The target is a CBS domain-containing protein from the TACK group of archaea. Its site is a patch of helices and adjoining loops, with both hydrophobic and charged side chains.

Target sequence: MKVEDYMTTEVVIVDEEKSVADIAVIMGRERIGSVIVASGGKPKGIFTERDLLTTFLKEGKSLAVAVKEYASTPLIVAPAGISIYEAAYIMADKHIRRLPLVEEEELVGIITARDLVEAYAK

The starting design is a 67-residue minibinder that meets this site mainly through its first two helices: VTPPEIIAGLGDILIQDVFIEGGHTPEEAEELLDTLITYLRRTFSPEYAPDIEEVERRFRRAQREHQ

This is the structural model for those sequences.
């Protein structure tokens, strides 16, 4: 079973200077749990709903702060051709729940721990 | 973006994390809601209290539906 058969291809990329306020609206409206954070168009990190809810809110910072202040860097990626078992190993080893996927150095999707659970249930 | 949009967006993110992603105890979920509501009340002027109250109402509705 390949990650590309279970991954989400809706990858939202935002500029690193975009505010946490703007990101919260995007994530809520798009019903997505993460955004890829880019500098000069180049993916550099990831910002997740967990980063927002468990780190940002507890620190009590202004919603006007740039998302780069809270994004996880560097961005950990994997080839889209890997198996769901290889993706699970990477997520466990790196302690991440979301794994962006690349094909020829281009971001093509994101697979989540939830996606793996659903793949196993089939 | 407007204050109601931001408030609603944060509420939606909390519901997504607690009831779709999961992995929180009931106590942790209540702490996350309390943290969000406290943050919103401190951050936004009193005129947005109805929007903040709607966040809690939507969370409680999702909680009932999840059980």

Every verdict on binding here, like every structure, is computed rather than measured. Each variant is made from the best design so far, called the reference, and compared with it. Replacements always name binder residues.

## Positions 13 and 17

Briefly, what does Ile13His + Asp17Lys do to binding? It severely impairs predicted binding. On helix 1, Ile13 nestles among the target's Ala24, Met27, Glu49, Leu52 and Leu53, while Asp17 forms a salt bridge with target Arg50. The variant cannot be placed reliably, so we can only suspect that histidine is too polar there, or that Arg50 repels lysine.

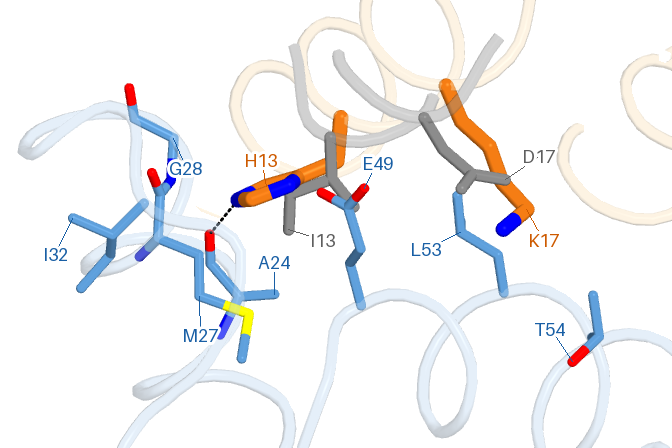
Ile13His + Asp17Lys near target Ala24, Met27, Glu49 and Leu53, with old side chains gray, new ones orange and target residues blue. These views use one predicted model apiece and draw its polar contacts as dashes; the discussion ignores those that don't recur across predictions.

## Positions 16 and 35

Imagine a binder differing from the reference only by Gln16Lys + Thr35Leu: how would its affinity compare? It is predicted to be lower. Gln16 grazes target Arg31 and Glu49, whereas lysine lies against Arg31 and Ile32, perhaps too near the positive Arg98. On helix 2, position 35 trades target Leu57 for Lys58, and three hydrophobic contacts elsewhere disappear. Either replacement could be responsible.

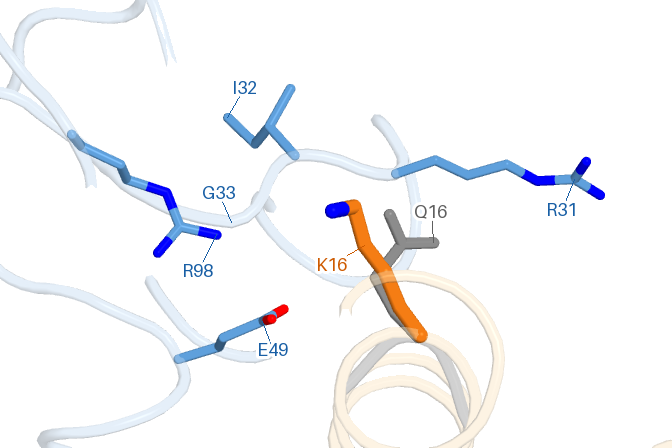
Gln16Lys beside target Arg31, Ile32, Glu49 and Arg98.

## Positions 39 and 42

Does Tyr39Phe + Arg42Leu gain or lose affinity? It loses a great deal in the prediction. On helix 2, phenylalanine keeps the ring's contacts with target Phe56, Leu57, Gly60 and Leu63, but lacks the hydroxyl that hydrogen-bonds to the Lys61 backbone. That is a plausible cause, although position 42, without lasting target contact in either form, may matter indirectly.

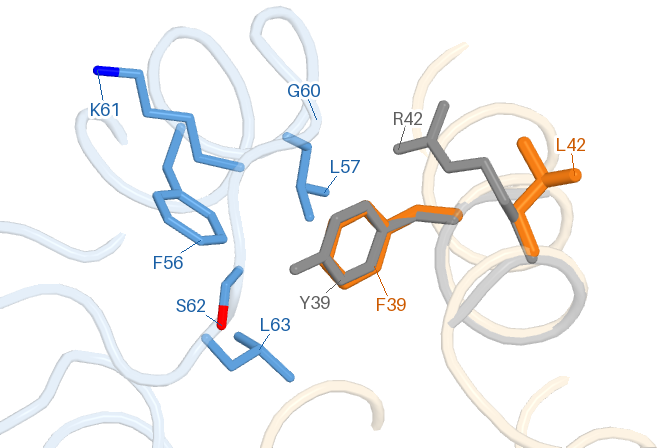
Tyr39Phe + Arg42Leu with target Phe56, Leu57, Lys61 and Leu63.

## Position 16

True or false: Gln16His binds less tightly than the reference? False; it is predicted to bind more tightly. Where glutamine only brushed the target, histidine hydrogen-bonds to Glu49 and the backbone of Arg31, and rests against that arginine. These bonds probably outweigh the contact lost between binder Ile13 and target Leu52. This variant becomes the reference.

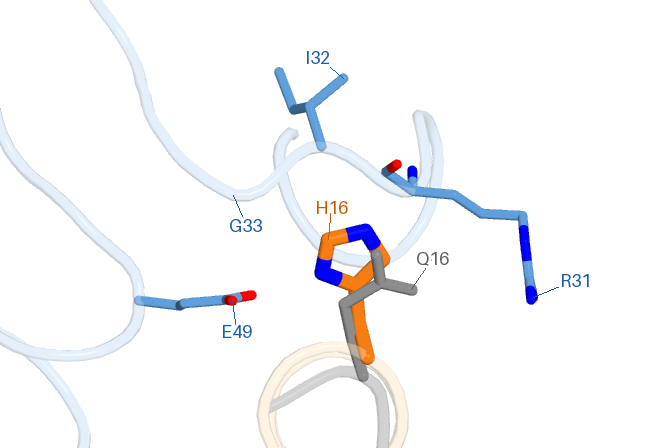
Gln16His beside target Arg31 and Glu49.

## Position 12

Can you tell me whether Asp12Asn improves or worsens binding? Neither; the prediction looks neutral. Both side chains lie against target Gly28, and asparagine adds a hydrogen bond to its backbone, which may merely replace one to water. Asp12 stays.

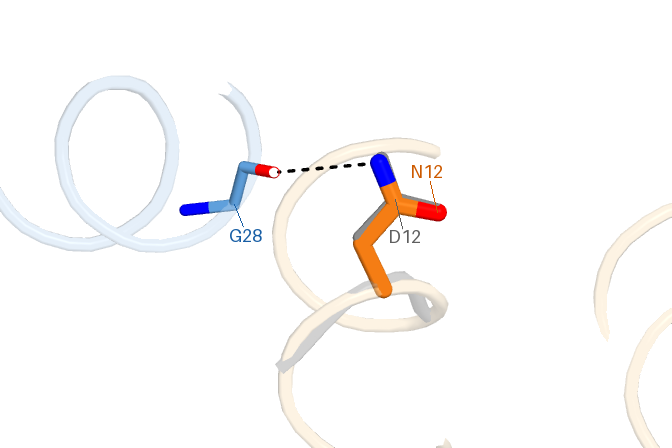
Asp12Asn next to target Gly28.

## Positions 10 and 17

Might Leu10Ser + Asp17Arg make this a weaker binder? Yes, a far weaker one is predicted. Leu10 normally meets target Ala24 and Leu52, and Asp17 meets Glu49 and Leu53. The variant has no trustworthy bound arrangement, but serine would plausibly give up hydrophobic packing, and arginine would bring positive charge near target Arg50 and Arg97.

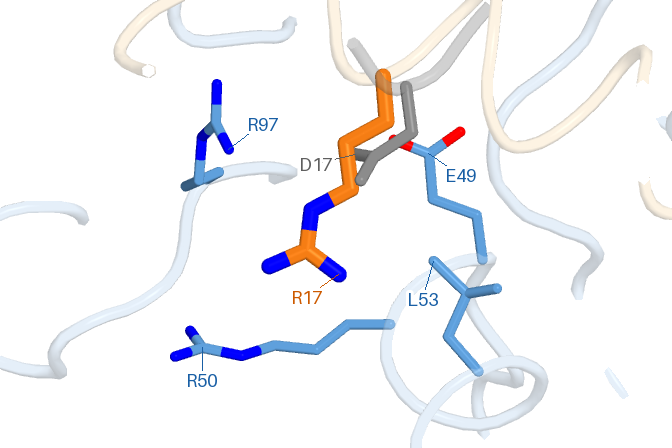
Asp17Arg among target Glu49, Arg50, Leu53 and Arg97.

## Positions 10 and 17 again

How does Leu10Met + Asp17Tyr affect binding? It improves it, as modelled. Methionine keeps target Leu52 and reaches Leu63 in place of Ala24. Tyrosine removes a negative charge beside target Glu49 and lies across Glu49, Arg50 and Leu53, while binder Ile13 regains target Leu52. Better packing and less repulsion may both contribute, and the two replacements join His16 in the reference.

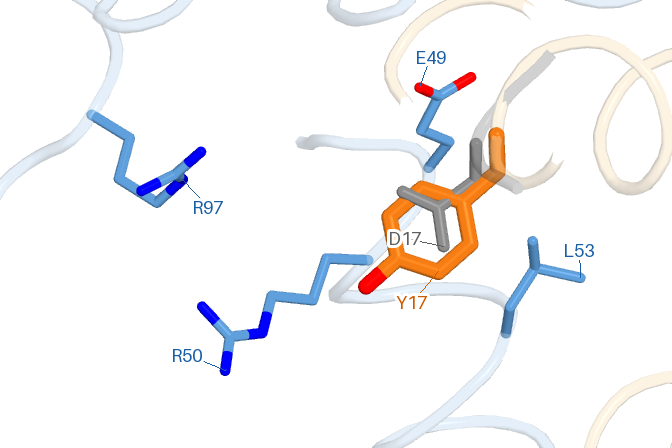
Asp17Tyr among target Glu49, Arg50, Leu53 and Arg97.

## Position 32

Suppose the only difference is Leu32Ala: how would affinity compare? Computed affinity is roughly unchanged. This helix 2 leucine only skims target Leu53 and Thr54, so alanine apparently sacrifices little by falling short of them. The reference keeps Leu32.

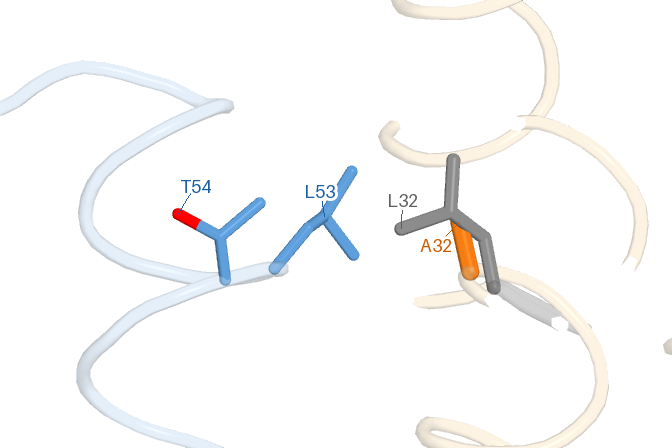
Leu32Ala near target Leu53 and Thr54.

## Position 20

Is affinity gained or lost with Ile20Val? Neither; predicted affinity is conserved. The backbone hydrogen bond to target Arg114 survives the shorter side chain, which likely explains the tolerance. Binder His16 also settles against target Arg31, without evident benefit. Ile20 stays.

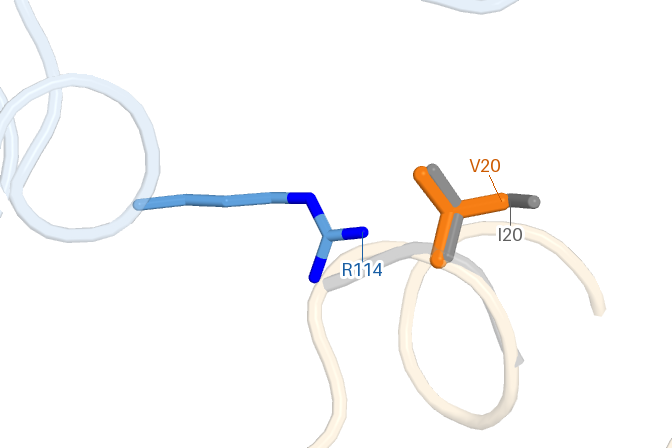
Ile20Val beside target Arg114.

## Positions 13 and 42

True or false: Ile13Tyr + Arg42His loosens binding? True, and the predicted loss is large. No dependable complex emerges, so the new contacts are unknown. Arg42 only brushes target Leu57 and Gly60, whereas Ile13 is closely surrounded, which makes the bulk of tyrosine the likelier cause.

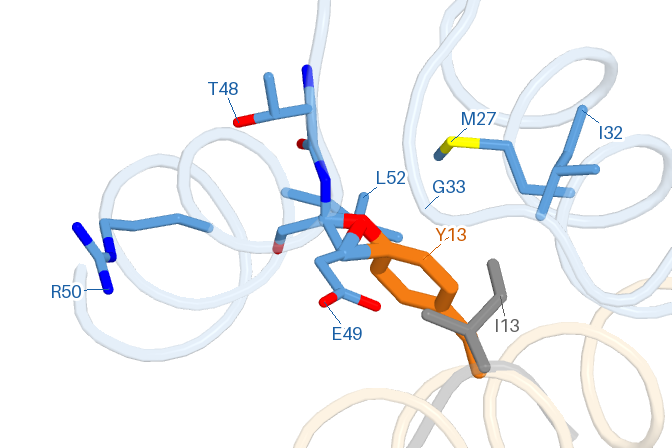
Ile13Tyr with target Met27, Ile32, Glu49 and Leu52.

## Positions 10 and 36

Would you say Met10Gln + Leu36Val improves or worsens binding? It greatly worsens modelled binding. Polar glutamine makes only glancing contact with target Leu52 and Leu63, where methionine fitted, and the shorter valine hardly reaches target Leu57. Binder Leu14 and Tyr39 also lose target Leu53 and Phe56, respectively, suggesting that the hydrophobic face loosens more widely.

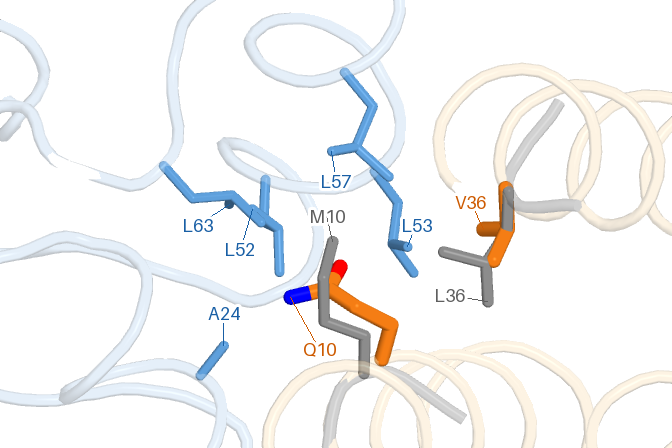
Met10Gln + Leu36Val facing target Leu52, Leu53, Leu57 and Leu63.

## Positions 13 and 32

I wonder, does Ile13Tyr + Leu32Met make a weaker binder? Yes, a much weaker one by prediction. Tyrosine retains target Glu49 and Leu53 but gives up Ala24, Met27 and Leu52, and binder Ile6, Leu14 and Phe44 lose contacts too. Met32 finds no stable partner. Since position 32 tolerates alanine and both Tyr13 variants fare badly, the ring probably does not fit.

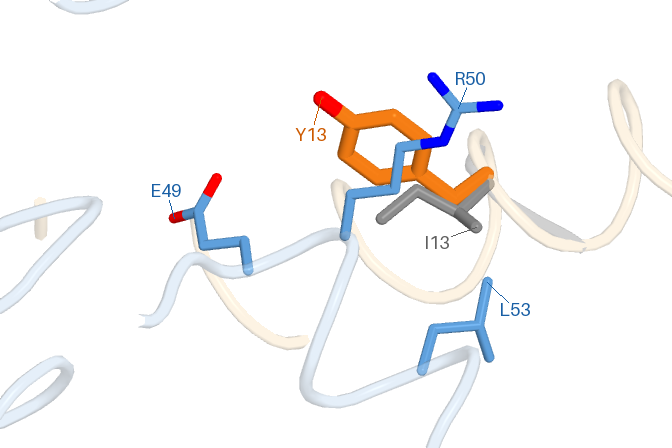
Ile13Tyr near target Glu49, Arg50 and Leu53, with the old binder laid onto the new pose.

## Position 5

Quickly now, what does Glu5Asn do to binding? It has essentially no predicted effect. A salt bridge from helix 1 to target Arg29 gives way to a faint touch on Val25. Such a bridge may be worth little where water competes for both charges. Glu5 stays.

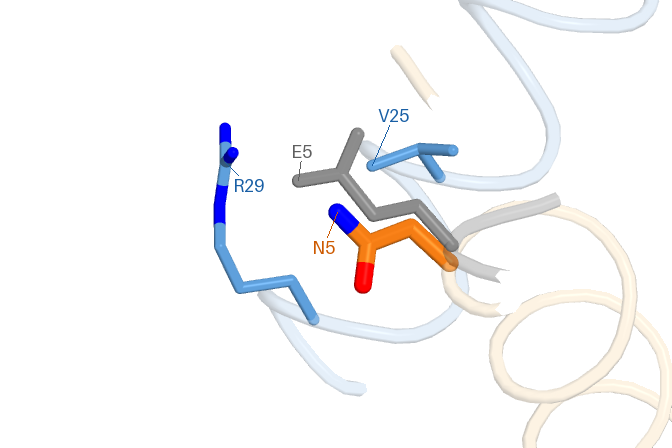
Glu5Asn near target Val25 and Arg29.

## Position 14

Picture the reference with only Leu14Trp changed: where would its affinity stand? Lower, according to the prediction. Tryptophan keeps target Leu53 and adds Leu57, and binder Val1 and His16 gain contacts. However, binder Met10, Ile13 and Tyr17 lose target Leu63, Leu53 and Arg50, respectively. The large ring seems to displace more valuable packing.

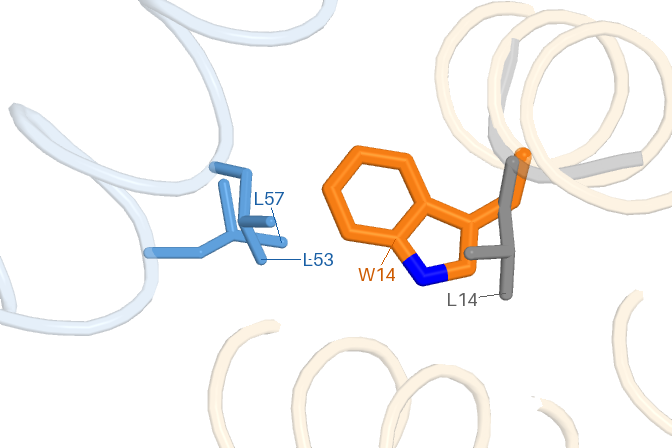
Leu14Trp against target Leu53 and Leu57.

## Positions 20 and 36

Does Ile20Asp + Leu36Tyr gain or lose affinity? It loses predicted affinity. Aspartate preserves the backbone bond to target Arg114 and adds a salt bridge to Arg31. Tyrosine scarcely meets target Leu57, on which leucine rested, although binder Met10 now reaches it. Poorer packing at position 36 may be the cost, but neither replacement is tested alone.

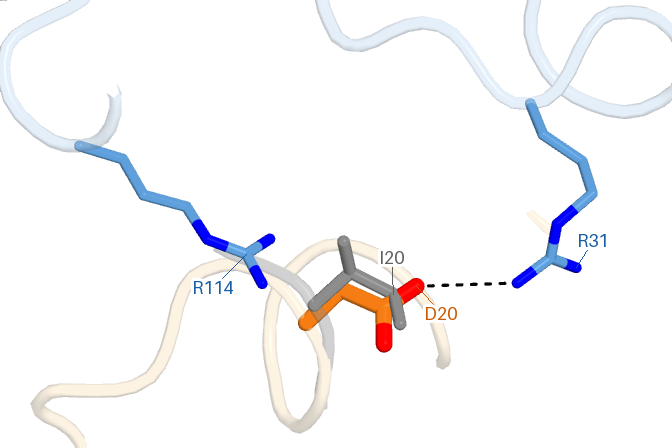
Ile20Asp with target Arg31 and Arg114.

## Positions 16 and 21

True or false: His16Tyr + Glu21Lys binds less tightly than the reference? True; far less tightly, as computed. Tyrosine lies along target Arg31, Ile32 and Gly33 but forfeits histidine's hydrogen bonds. Lysine swaps a salt bridge with target Arg98 for one with Glu49, placing its charge near Arg97 and Arg98. Both lost bonds and repulsion could contribute.

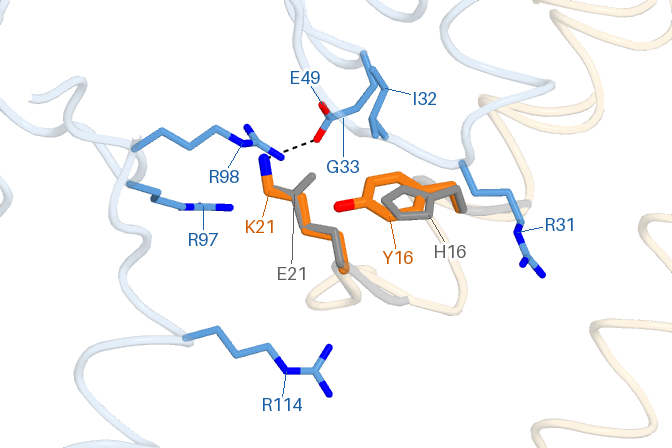
His16Tyr + Glu21Lys among target Arg31, Glu49, Arg97 and Arg98.

## What the target wants

The best design carries Leu10Met + Gln16His + Asp17Tyr and is predicted to bind far better than the starting design: VTPPEIIAGMGDILIHYVFIEGGHTPEEAEELLDTLITYLRRTFSPEYAPDIEEVERRFRRAQREHQ

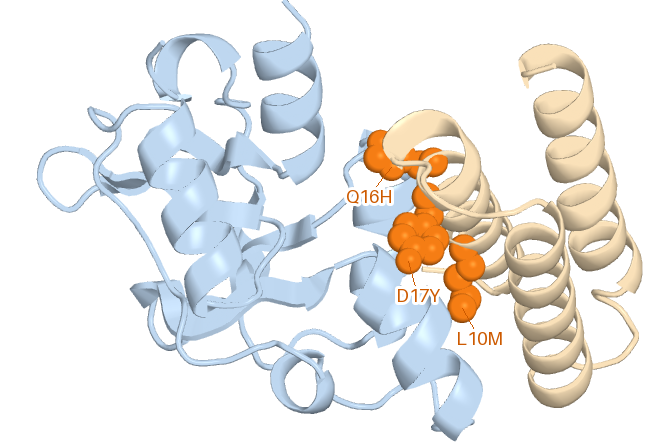
The final complex, with the target pale blue, the binder pale orange and the side chains of Leu10Met + Gln16His + Asp17Tyr as orange spheres.

The predictions favor a closely fitted hydrophobic core on the binder: methionine at 10, isoleucine at 13 and leucines at 14 and 36, covering target Leu52, Leu53, Leu57 and Leu63. Around it they favor a hydrogen-bonding histidine at 16, an uncharged tyrosine at 17, glutamate at 21 facing target Arg98, and tyrosine at 39 with its bond to the target backbone. Of these, only positions 14 and 16 are tested singly; the rest are inferred from paired replacements.

Binder positions 5, 12, 20 and 32 tolerate the modest single replacements tried. The predictions argue against bulky rings at 13, 14 and 36, polar side chains at 10, and positive charges at 16, 17 and 21, near the target's arginines.